Target, a YwbE family protein: MERNMKMTAVPERNEIEIGMTVWVVQKQDQRSGNLTEGVVKKILTKASFHPHGIKVMLESGVVGRVKEIKR

Starting antibody Fv, with heavy chain (HC) and light chain (LC) each numbered sequentially: VH: QVQLQQSGPRLVRPSQTLSLTCAISGDSVTNNWVPWSWIRQSPSRGLEWLGRTYYSPSGYNDYAVSVKSRITVNPDTSRNQFTLQLNSVTPEDTALYYCARLNISDVGSIGFYLDYWGQGTLVTVSS VL: QSALTQPASVSGSPGQSITISCTGTSSDIDSDDFINWYQQHPDKAPKVLLYEDSKRASGVSSRFSGSKSGNTASLTISGLQAEDQADYHCSSGIFGGYSVFGGGTKLTVL

In silico complex, binder last:
């Protein structure tokens, strides 16, 4: 159906681990909401929660805010 | 001990391609914890990040919007170096060019920074 | 156009404390970004001084301290010394391997 980015219930920092596959929104995609999939390499947000998502760097080098953890 | 040694011409004519090389010792251009970057500095613009090469299975390079249409940064794994090519230069591209290492390997930290820099190459673009 | 604004110059006398500001001026900076500070002496490459807003790089004197509040970061140099005369650059790691630099601040020690 939709891209599954309704609601603002984004994962908290403690739900995200290096090596997980996640969906992120990059800075240039904020208006479109386009998601980029990748494996977490580095966590870039210090706080336990951010309303727009925890910022991460993916193994690809992409930086974005986590919207969803891929199971 | 990481060292970055730059080489390349100091004078380039307008419309030509500026090409610089950064040779790495003490680390590898294929280190997937290290993006390898080019930065330039001019009196009018200060320090300006230009682009990086990041060795990963998917192959990912990224460039500043201001130069994206004209720039290529490539690794050379056989010589353990990386290069900058900037096409169609104008006098506005006159600057001191640096290569640098961005170390992201400290997973216990949220930060990263440019920890090793080359010696710099002053490139003049003029007729 | 830089997203980080620094004063063009500051000056101080030996023994004084000075502060250099770095303020985000666009929507590209948000409150959870970190700020790095680089020191650059004439004819030398920049050298990291502080990272992650306030952490000192190895070998950096405790006279250098940093803070960040909202979208403004500050570098404070206490006990100013002649060798502190240099250019100081702030940067943000907004896009991981992509850094945005401030315009730089020339510190003159009188």
């Amino acid at each position: 159906m939709e891209r599954n980015m309704k609601m603002t219930a984004v994962p908290e920092r403690n739900e995200i681990e290096i090596g997980m596959t996640v969906w992120v929104v990059q800075k240039q995609d904020q208006r479109s909401g386009n998601l980029t999939e990748g494996v977490v390499k580095k966590i870039l947000t210090k706080a336990s929660f951010h309303p727009h998502g925890i910022k991460v760097m993916l193994e690809s080098g992409v930086v974005g805010r986590v919207k969803e953890i891929k199971r | 001990q990481v060292q970055l040694q730059q080489s390349g011409p100091r004078l380039v004519r307008p419309s030509q391609t500026l090409s610089l090389t950064c040779a790495i010792s003490g680390d590898s251009v294929t280190n997937n914890w290290v993006p390898w970057s080019w930065i330039r500095q001019s009196p009018s613009r200060g320090l300006e990040w230009l682009g990086r090469t990041y060795y990963s299975p998917s192959g990912y390079n990224d460039y500043a919007v201001s130069v994206k249409s004209r720039i290529t940064v490539n690794p050379d794994t056989s010589r353990n170096q990386f290069t900058l090519q900037l096409n169609s230069v104008t006098p506005e591209d006159t600057a001191l060019y640096y290569c640098a290492r961005l170390n992201i390997s400290d997973v216990g930290s949220i930060g990263f920074y440019l920890d090793y820099w080359g010696q710099g190459t002053l490139v003049t673009v003029s007729s | 156009q830089s997203a980080l604004t620094q004063p063009a110059s500051v000056s101080g006398s030996p023994g004084q404390s000075i502060t250099i500001s770095c303020t985000g001026t666009s929507s590209d900076i948000d409150s959870d970004d970190f700020i790095n500070w680089y020191q650059q002496h004439p004819d030398k490459a920049p050298k990291v001084l502080l990272y992650e807003d306030s952490k000192r790089a190895s070998g950096v004197s405790s006279r250098f301290s940093g803070s960040k509040s909202g979208n403004t970061a500050s570098l404070t140099i206490s006990g100013l010394q002649a060798e502190d005369q240099a250019d100081y650059h702030c940067s943000s790691g907004i896009f991981g391997g992509y850094s945005v630099f401030g315009g730089g601040t020339k510190l003159t020690v009188l």

All structures and binding changes here come from a computational model, and none is a laboratory measurement.

The first design makes the edits HC N32→T and HC P35→F, both in CDR-H1, and scores far above the start. HC T32 keeps the backbone hydrogen bond that the asparagine makes to target K41. The proline has no steady target contact, whereas HC F35 lies against target M57 and G61. Covering this nonpolar strand surface with an aromatic ring is a plausible source of the gain, although neither edit is tested alone. LC I94 also picks up a contact with target K27. This becomes the working design.

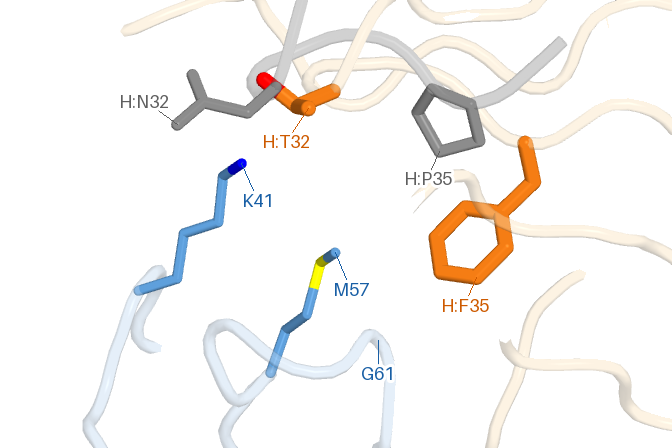
HC N32→T and HC P35→F beside target K41, M57 and G61, with old side chains in gray, new ones in orange and target residues in blue. The close-ups each come from a single predicted structure, whose polar contacts are dashed; only those that persist from model to model count as bonds in the text.

Pairing HC Y54→F in CDR-H2 with LC D33→Y in CDR-L1 is predicted to weaken binding. HC Y54 hydrogen-bonds to target K41 and rests on target M57, S60 and G61. Phenylalanine, lacking the hydroxyl, keeps only the S60 and G61 contacts. LC D33 forms a salt bridge with target K55, while a tyrosine there finds no lasting partner. Each edit removes a polar link to a lysine, so either could account for the drop. Neither is kept.

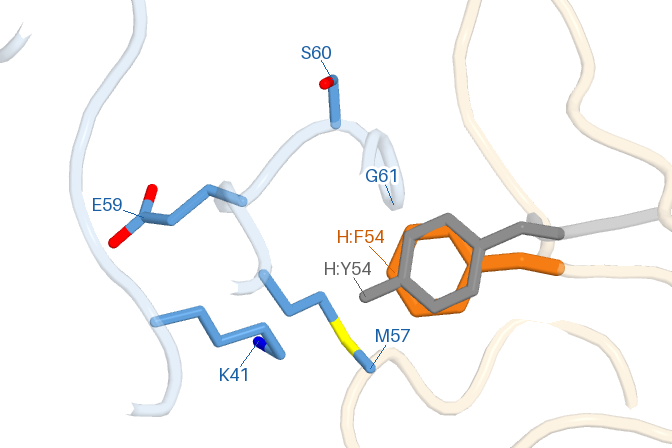
HC Y54→F with target K41, M57, E59, S60 and G61.

The design with HC R52→K in CDR-H2 and HC I110→P in CDR-H3 scores below the working design. Neither arginine nor lysine at HC 52 holds a target contact here, and HC P110 meets target L44 and K46 as the isoleucine does. The differences lie elsewhere. HC Y54 trades its hydrogen bond to target K41 for one to the backbone of target E59, and LC I94 leaves target K27. Meanwhile HC V107 reaches target I18 and HC G111 gains a backbone hydrogen bond to target K42. Proline may reshape the loop, but the edits cannot be separated, and both are dropped.

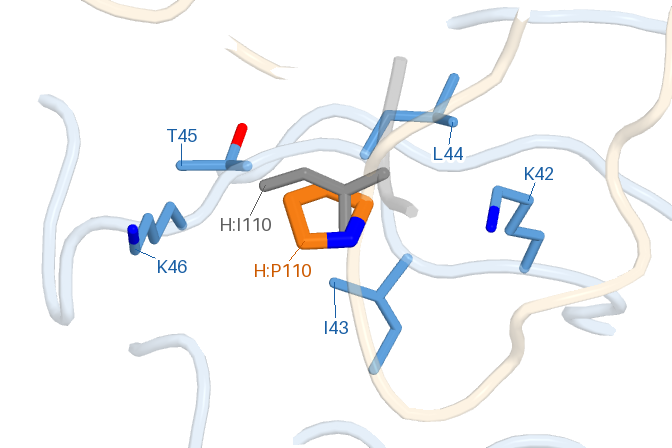
HC I110→P with target K42, I43, L44, T45 and K46.

HC Y54→P together with LC D28→P, in CDR-L1, is computed to be strongly unfavorable. HC P54 only grazes target S60, giving up the tyrosine's hydrogen bond and its broad cover of the surface around target M57. LC 28 has no steady contact before or after. HC F112 gains a contact with target K42, and LC I94 loses target K27. Losing the tyrosine is a likely cause, though either proline could also distort its loop. The working design stays as it is.

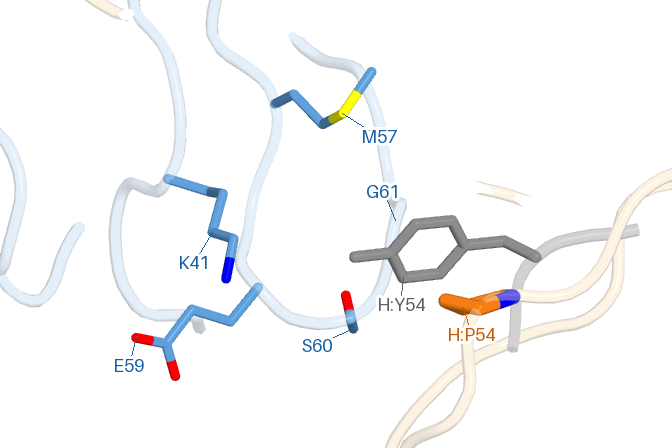
HC Y54→P with target K41, M57, E59, S60 and G61.

With the single edit HC S56→Q in CDR-H2, the modelled interaction gets weaker. Serine and glutamine both sit against S60, in a loop of the target, so the contacts do not explain the difference. A longer, more flexible side chain may simply cost more to hold in place. HC S56 stays.

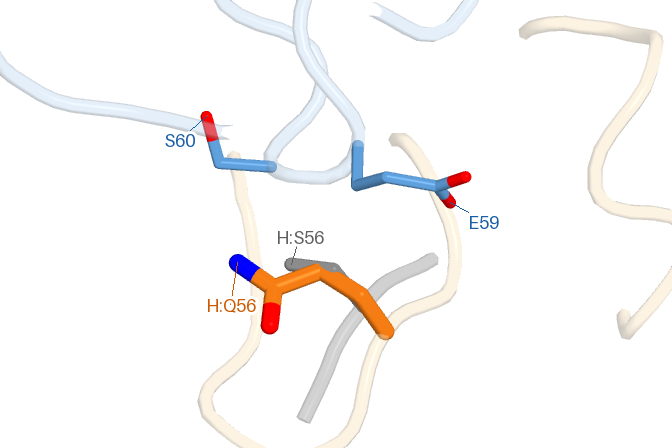
HC S56→Q next to target E59 and S60.

HC S105→G, in CDR-H3, is predicted to strengthen binding. The serine has no stable contact, the glycine only brushes target K42, and LC I94 loses its contact with target K27, so direct contacts offer little explanation. Glycine allows backbone angles that other residues disfavor, which may help neighboring HC I104 and HC D106 settle against target K42. The edit joins the working design.

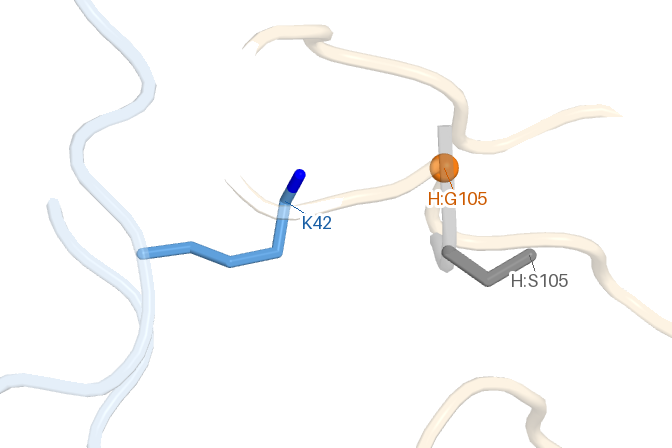
HC S105→G next to target K42.

HC F112→W, further along CDR-H3, is predicted to be harmful. The phenylalanine leans on target L44, and the tryptophan keeps that contact while extending to target M57 and V63. Touching more of this hydrophobic patch is not enough. The larger ring may strain the surrounding packing, although the contacts themselves show no cause. The working design keeps HC F112.

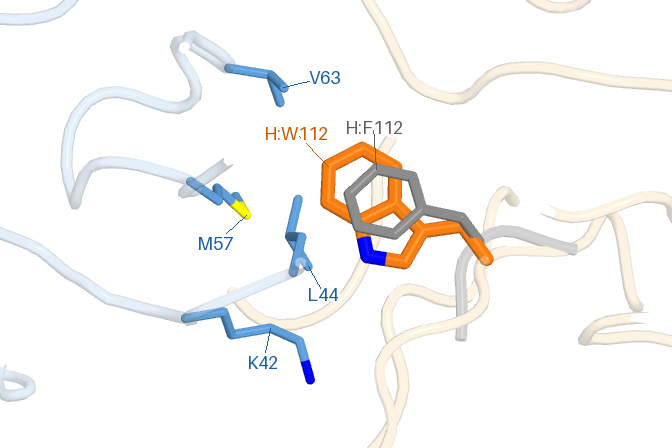
HC F112→W among target K42, L44, M57 and V63.

The design carrying HC Y54→R scores far below the working design. The model cannot place this variant on the target with confidence, so there are no new contacts to read. The tyrosine offers a hydroxyl to target K41 and a flat ring to target M57, S60 and G61. Arginine removes the ring and would bring a positive charge toward the lysine, and both changes probably count against it. The edit is set aside.

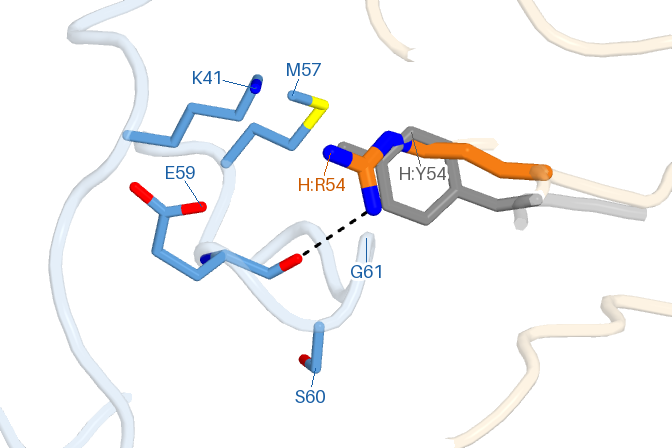
HC Y54→R with target K41, M57, E59, S60 and G61.

LC D32→Q, in CDR-L1, is predicted to weaken binding greatly. The aspartate sits against target T45, hydrogen-bonds to it, and forms salt bridges with target K55 and R65. With glutamine, no reliable binding arrangement emerges. Glutamine can still hydrogen-bond but is longer and neutral, which suggests that this basic patch calls for a short, negatively charged side chain. LC D32 is retained.

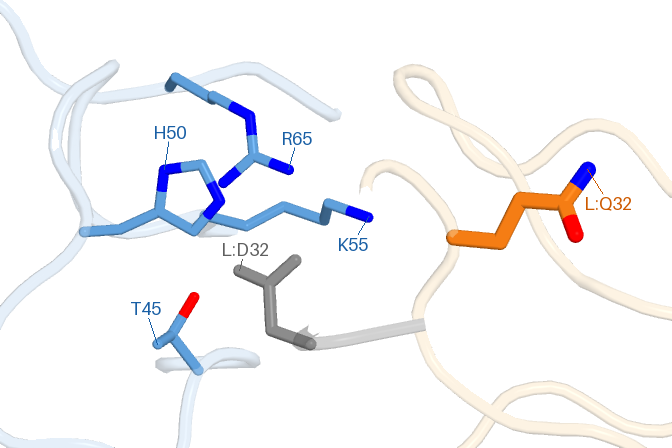
LC D32→Q, laid onto the earlier design's pose, with target T45, H50, K55 and R65.

Under HC Y54→E, the modelled interaction gets much weaker. A glutamate might in principle pair with target K41, yet the model settles on no dependable complex. Since both charges fare badly at HC 54, repulsion alone cannot be the explanation. The shared problem is more likely the loss of the aromatic ring over target M57, S60 and G61. The tyrosine stays.

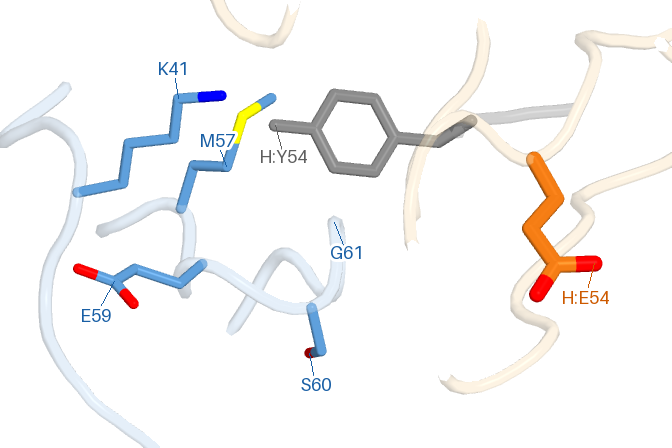
HC Y54→E with target K41, M57, E59, S60 and G61.

Combining HC W33→F and HC F35→R in CDR-H1 is computed to be highly unfavorable. In the working design, HC W33 lies along target K41 and K42, and HC F35 covers target M57 and G61. The variant's placement is too uncertain to interpret. A smaller ring may cover less of the lysines' hydrocarbon stems, and arginine would put a charge on a nonpolar spot near those lysines. Their shares of the loss are unknown, and neither edit is carried forward.

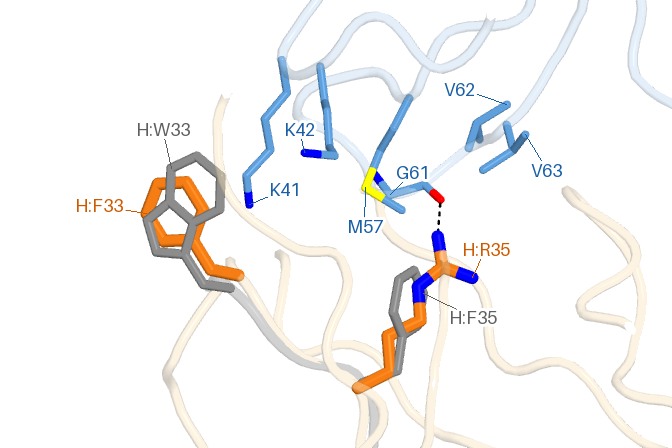
HC W33→F and HC F35→R with target K41, K42, M57, G61, V62 and V63.

HC I104→Q in CDR-H3, made with LC D33→I, is predicted to be very harmful. HC I104 makes a backbone hydrogen bond to target K42 and nestles against K42 and target M57, while LC D33 pairs with target K55. The new design yields no trustworthy complex. It puts a polar group at a hydrophobic contact and a hydrophobic group at a charged one, and either mismatch could be enough. Both edits are discarded.

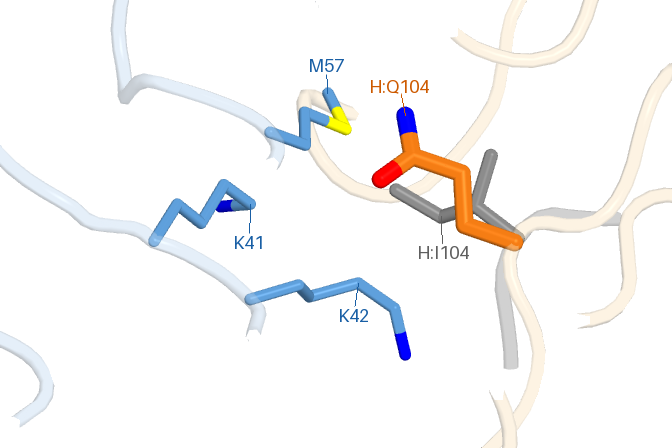
HC I104→Q, laid onto the earlier design's pose, with target K41, K42 and M57.

The design with HC S56→H and LC F95→Q, the latter in CDR-L3, scores far below the working design. The histidine presses on target E59 and S60, which the serine only skims, and HC T32 gains a hydrogen bond to target K41. On the other chain, LC F95 rests against target K27 and K55, whereas glutamine hardly reaches K27. That lost packing may outweigh the gains, but the histidine may also contribute, since glutamine at HC 56 is unfavorable by itself. The working design is unchanged.

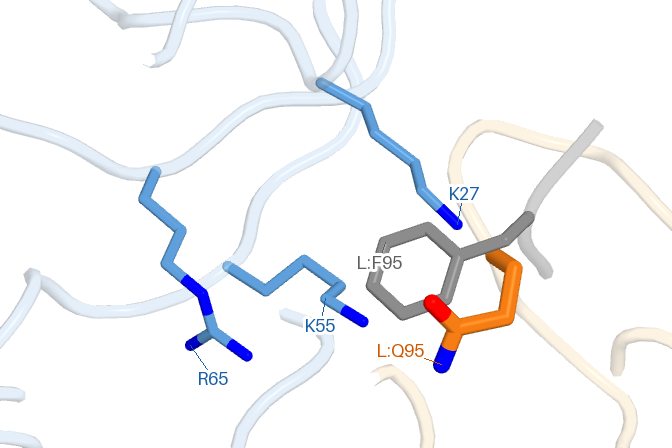
LC F95→Q with target K27, K55 and R65.

LC S31→D in CDR-L1 and LC F95→D are together predicted to strengthen binding. LC D31 hydrogen-bonds to target H50, which the serine scarcely meets. LC D95 stays against target K27 and forms a salt bridge with target K55, which a neutral glutamine cannot do. The surrounding network shifts: LC D30 loses its hydrogen bond to target H50 and LC D32 its salt bridge with target K55, while LC D28 gains a backbone hydrogen bond to target K27. HC T32 adds a hydrogen bond to target K41, and HC S56 settles on target S60. Extra negative charge facing a basic surface probably helps, though the credit belongs to the pair. Both edits enter the working design.

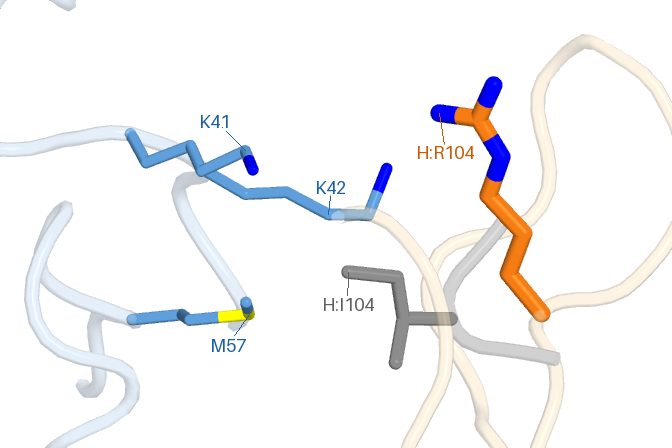
HC I104→R with target K41, K42 and M57.



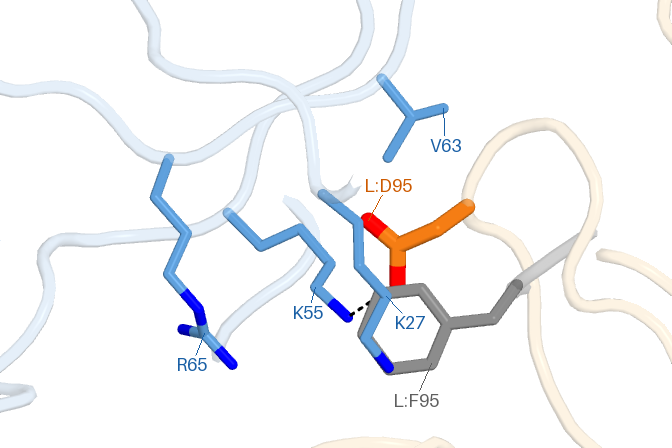
LC F95→D with target K27, K55, V63 and R65.

One design precedes that pair in the series and is built without it: HC I104→R alone, which scores far below the working design of that stage. The model finds no convincing placement for it. Arginine would replace the isoleucine's nonpolar contact with target K42 and M57 by a positive charge beside a lysine. As with glutamine there, the likely problem is the loss of a compact hydrophobic side chain. HC I104 is kept.

HC Y54→R, now made on the working design that carries LC D31 and LC D95, is computed to be strongly unfavorable. This time the contacts can be read. The arginine hydrogen-bonds to the backbone of target E59, but its charge sits close to target K41, and the tyrosine's packing is gone. HC T32 loses a hydrogen bond to target K41, HC W33 leaves target K42, and HC S56 leaves target S60. A new salt bridge between LC D95 and target K27 does not compensate. Repulsion probably adds to the cost of losing the ring, and the edit is not kept.

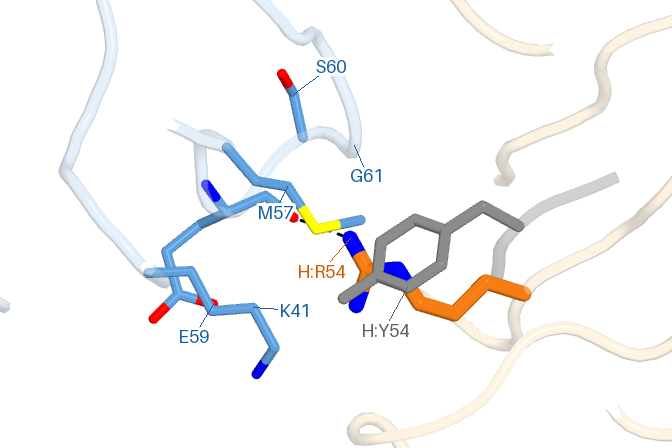
HC Y54→R with target K41, M57, E59, S60 and G61.

The best design of the series carries HC N32→T, HC P35→F, HC S105→G, LC S31→D and LC F95→D. It scores far above the start, and its interface is modelled with confidence.

Final design: VH: QVQLQQSGPRLVRPSQTLSLTCAISGDSVTNTWVFWSWIRQSPSRGLEWLGRTYYSPSGYNDYAVSVKSRITVNPDTSRNQFTLQLNSVTPEDTALYYCARLNIGDVGSIGFYLDYWGQGTLVTVSS VL: QSALTQPASVSGSPGQSITISCTGTSSDIDDDDFINWYQQHPDKAPKVLLYEDSKRASGVSSRFSGSKSGNTASLTISGLQAEDQADYHCSSGIDGGYSVFGGGTKLTVL

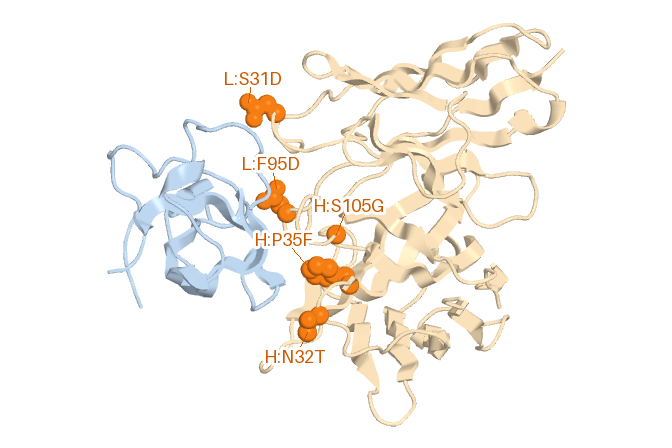
The whole final complex, with the target in pale blue, the binder in pale orange and side chains that differ from the start as orange spheres.

The predictions favor a heavy chain that covers the target's nonpolar surface and lysine stems with aromatic and aliphatic side chains. HC Y54 supplies a ring for target M57, S60 and G61 and a hydroxyl for target K41, and every design that replaces it scores lower. HC F35, I104 and F112 also gather around target M57, HC I110 and F112 cover target L44, and HC W33 lies along target K41 and K42. Backbone hydrogen bonds tie HC I104, D106 and S109 to target K42. Small residues are preferred at HC 105 (glycine) and HC 56 (serine).

From the light chain, the predictions favor short acidic side chains. Aspartates at LC 30, 32, 33 and 95 pair with the basic cluster of target K27, K55 and R65, LC D31 hydrogen-bonds to target H50, and LC E52 pairs with target K46. Of these, only LC D32 is supported by an isolated edit.

The predictions argue against a charge of either sign at HC 54, arginine at HC 104, added bulk at HC 56 or HC 112, and removing the CDR-L1 aspartates that form salt bridges. Designs with new prolines in the binding loops or arginine at HC 35 also score lower, though those edits appear only alongside others.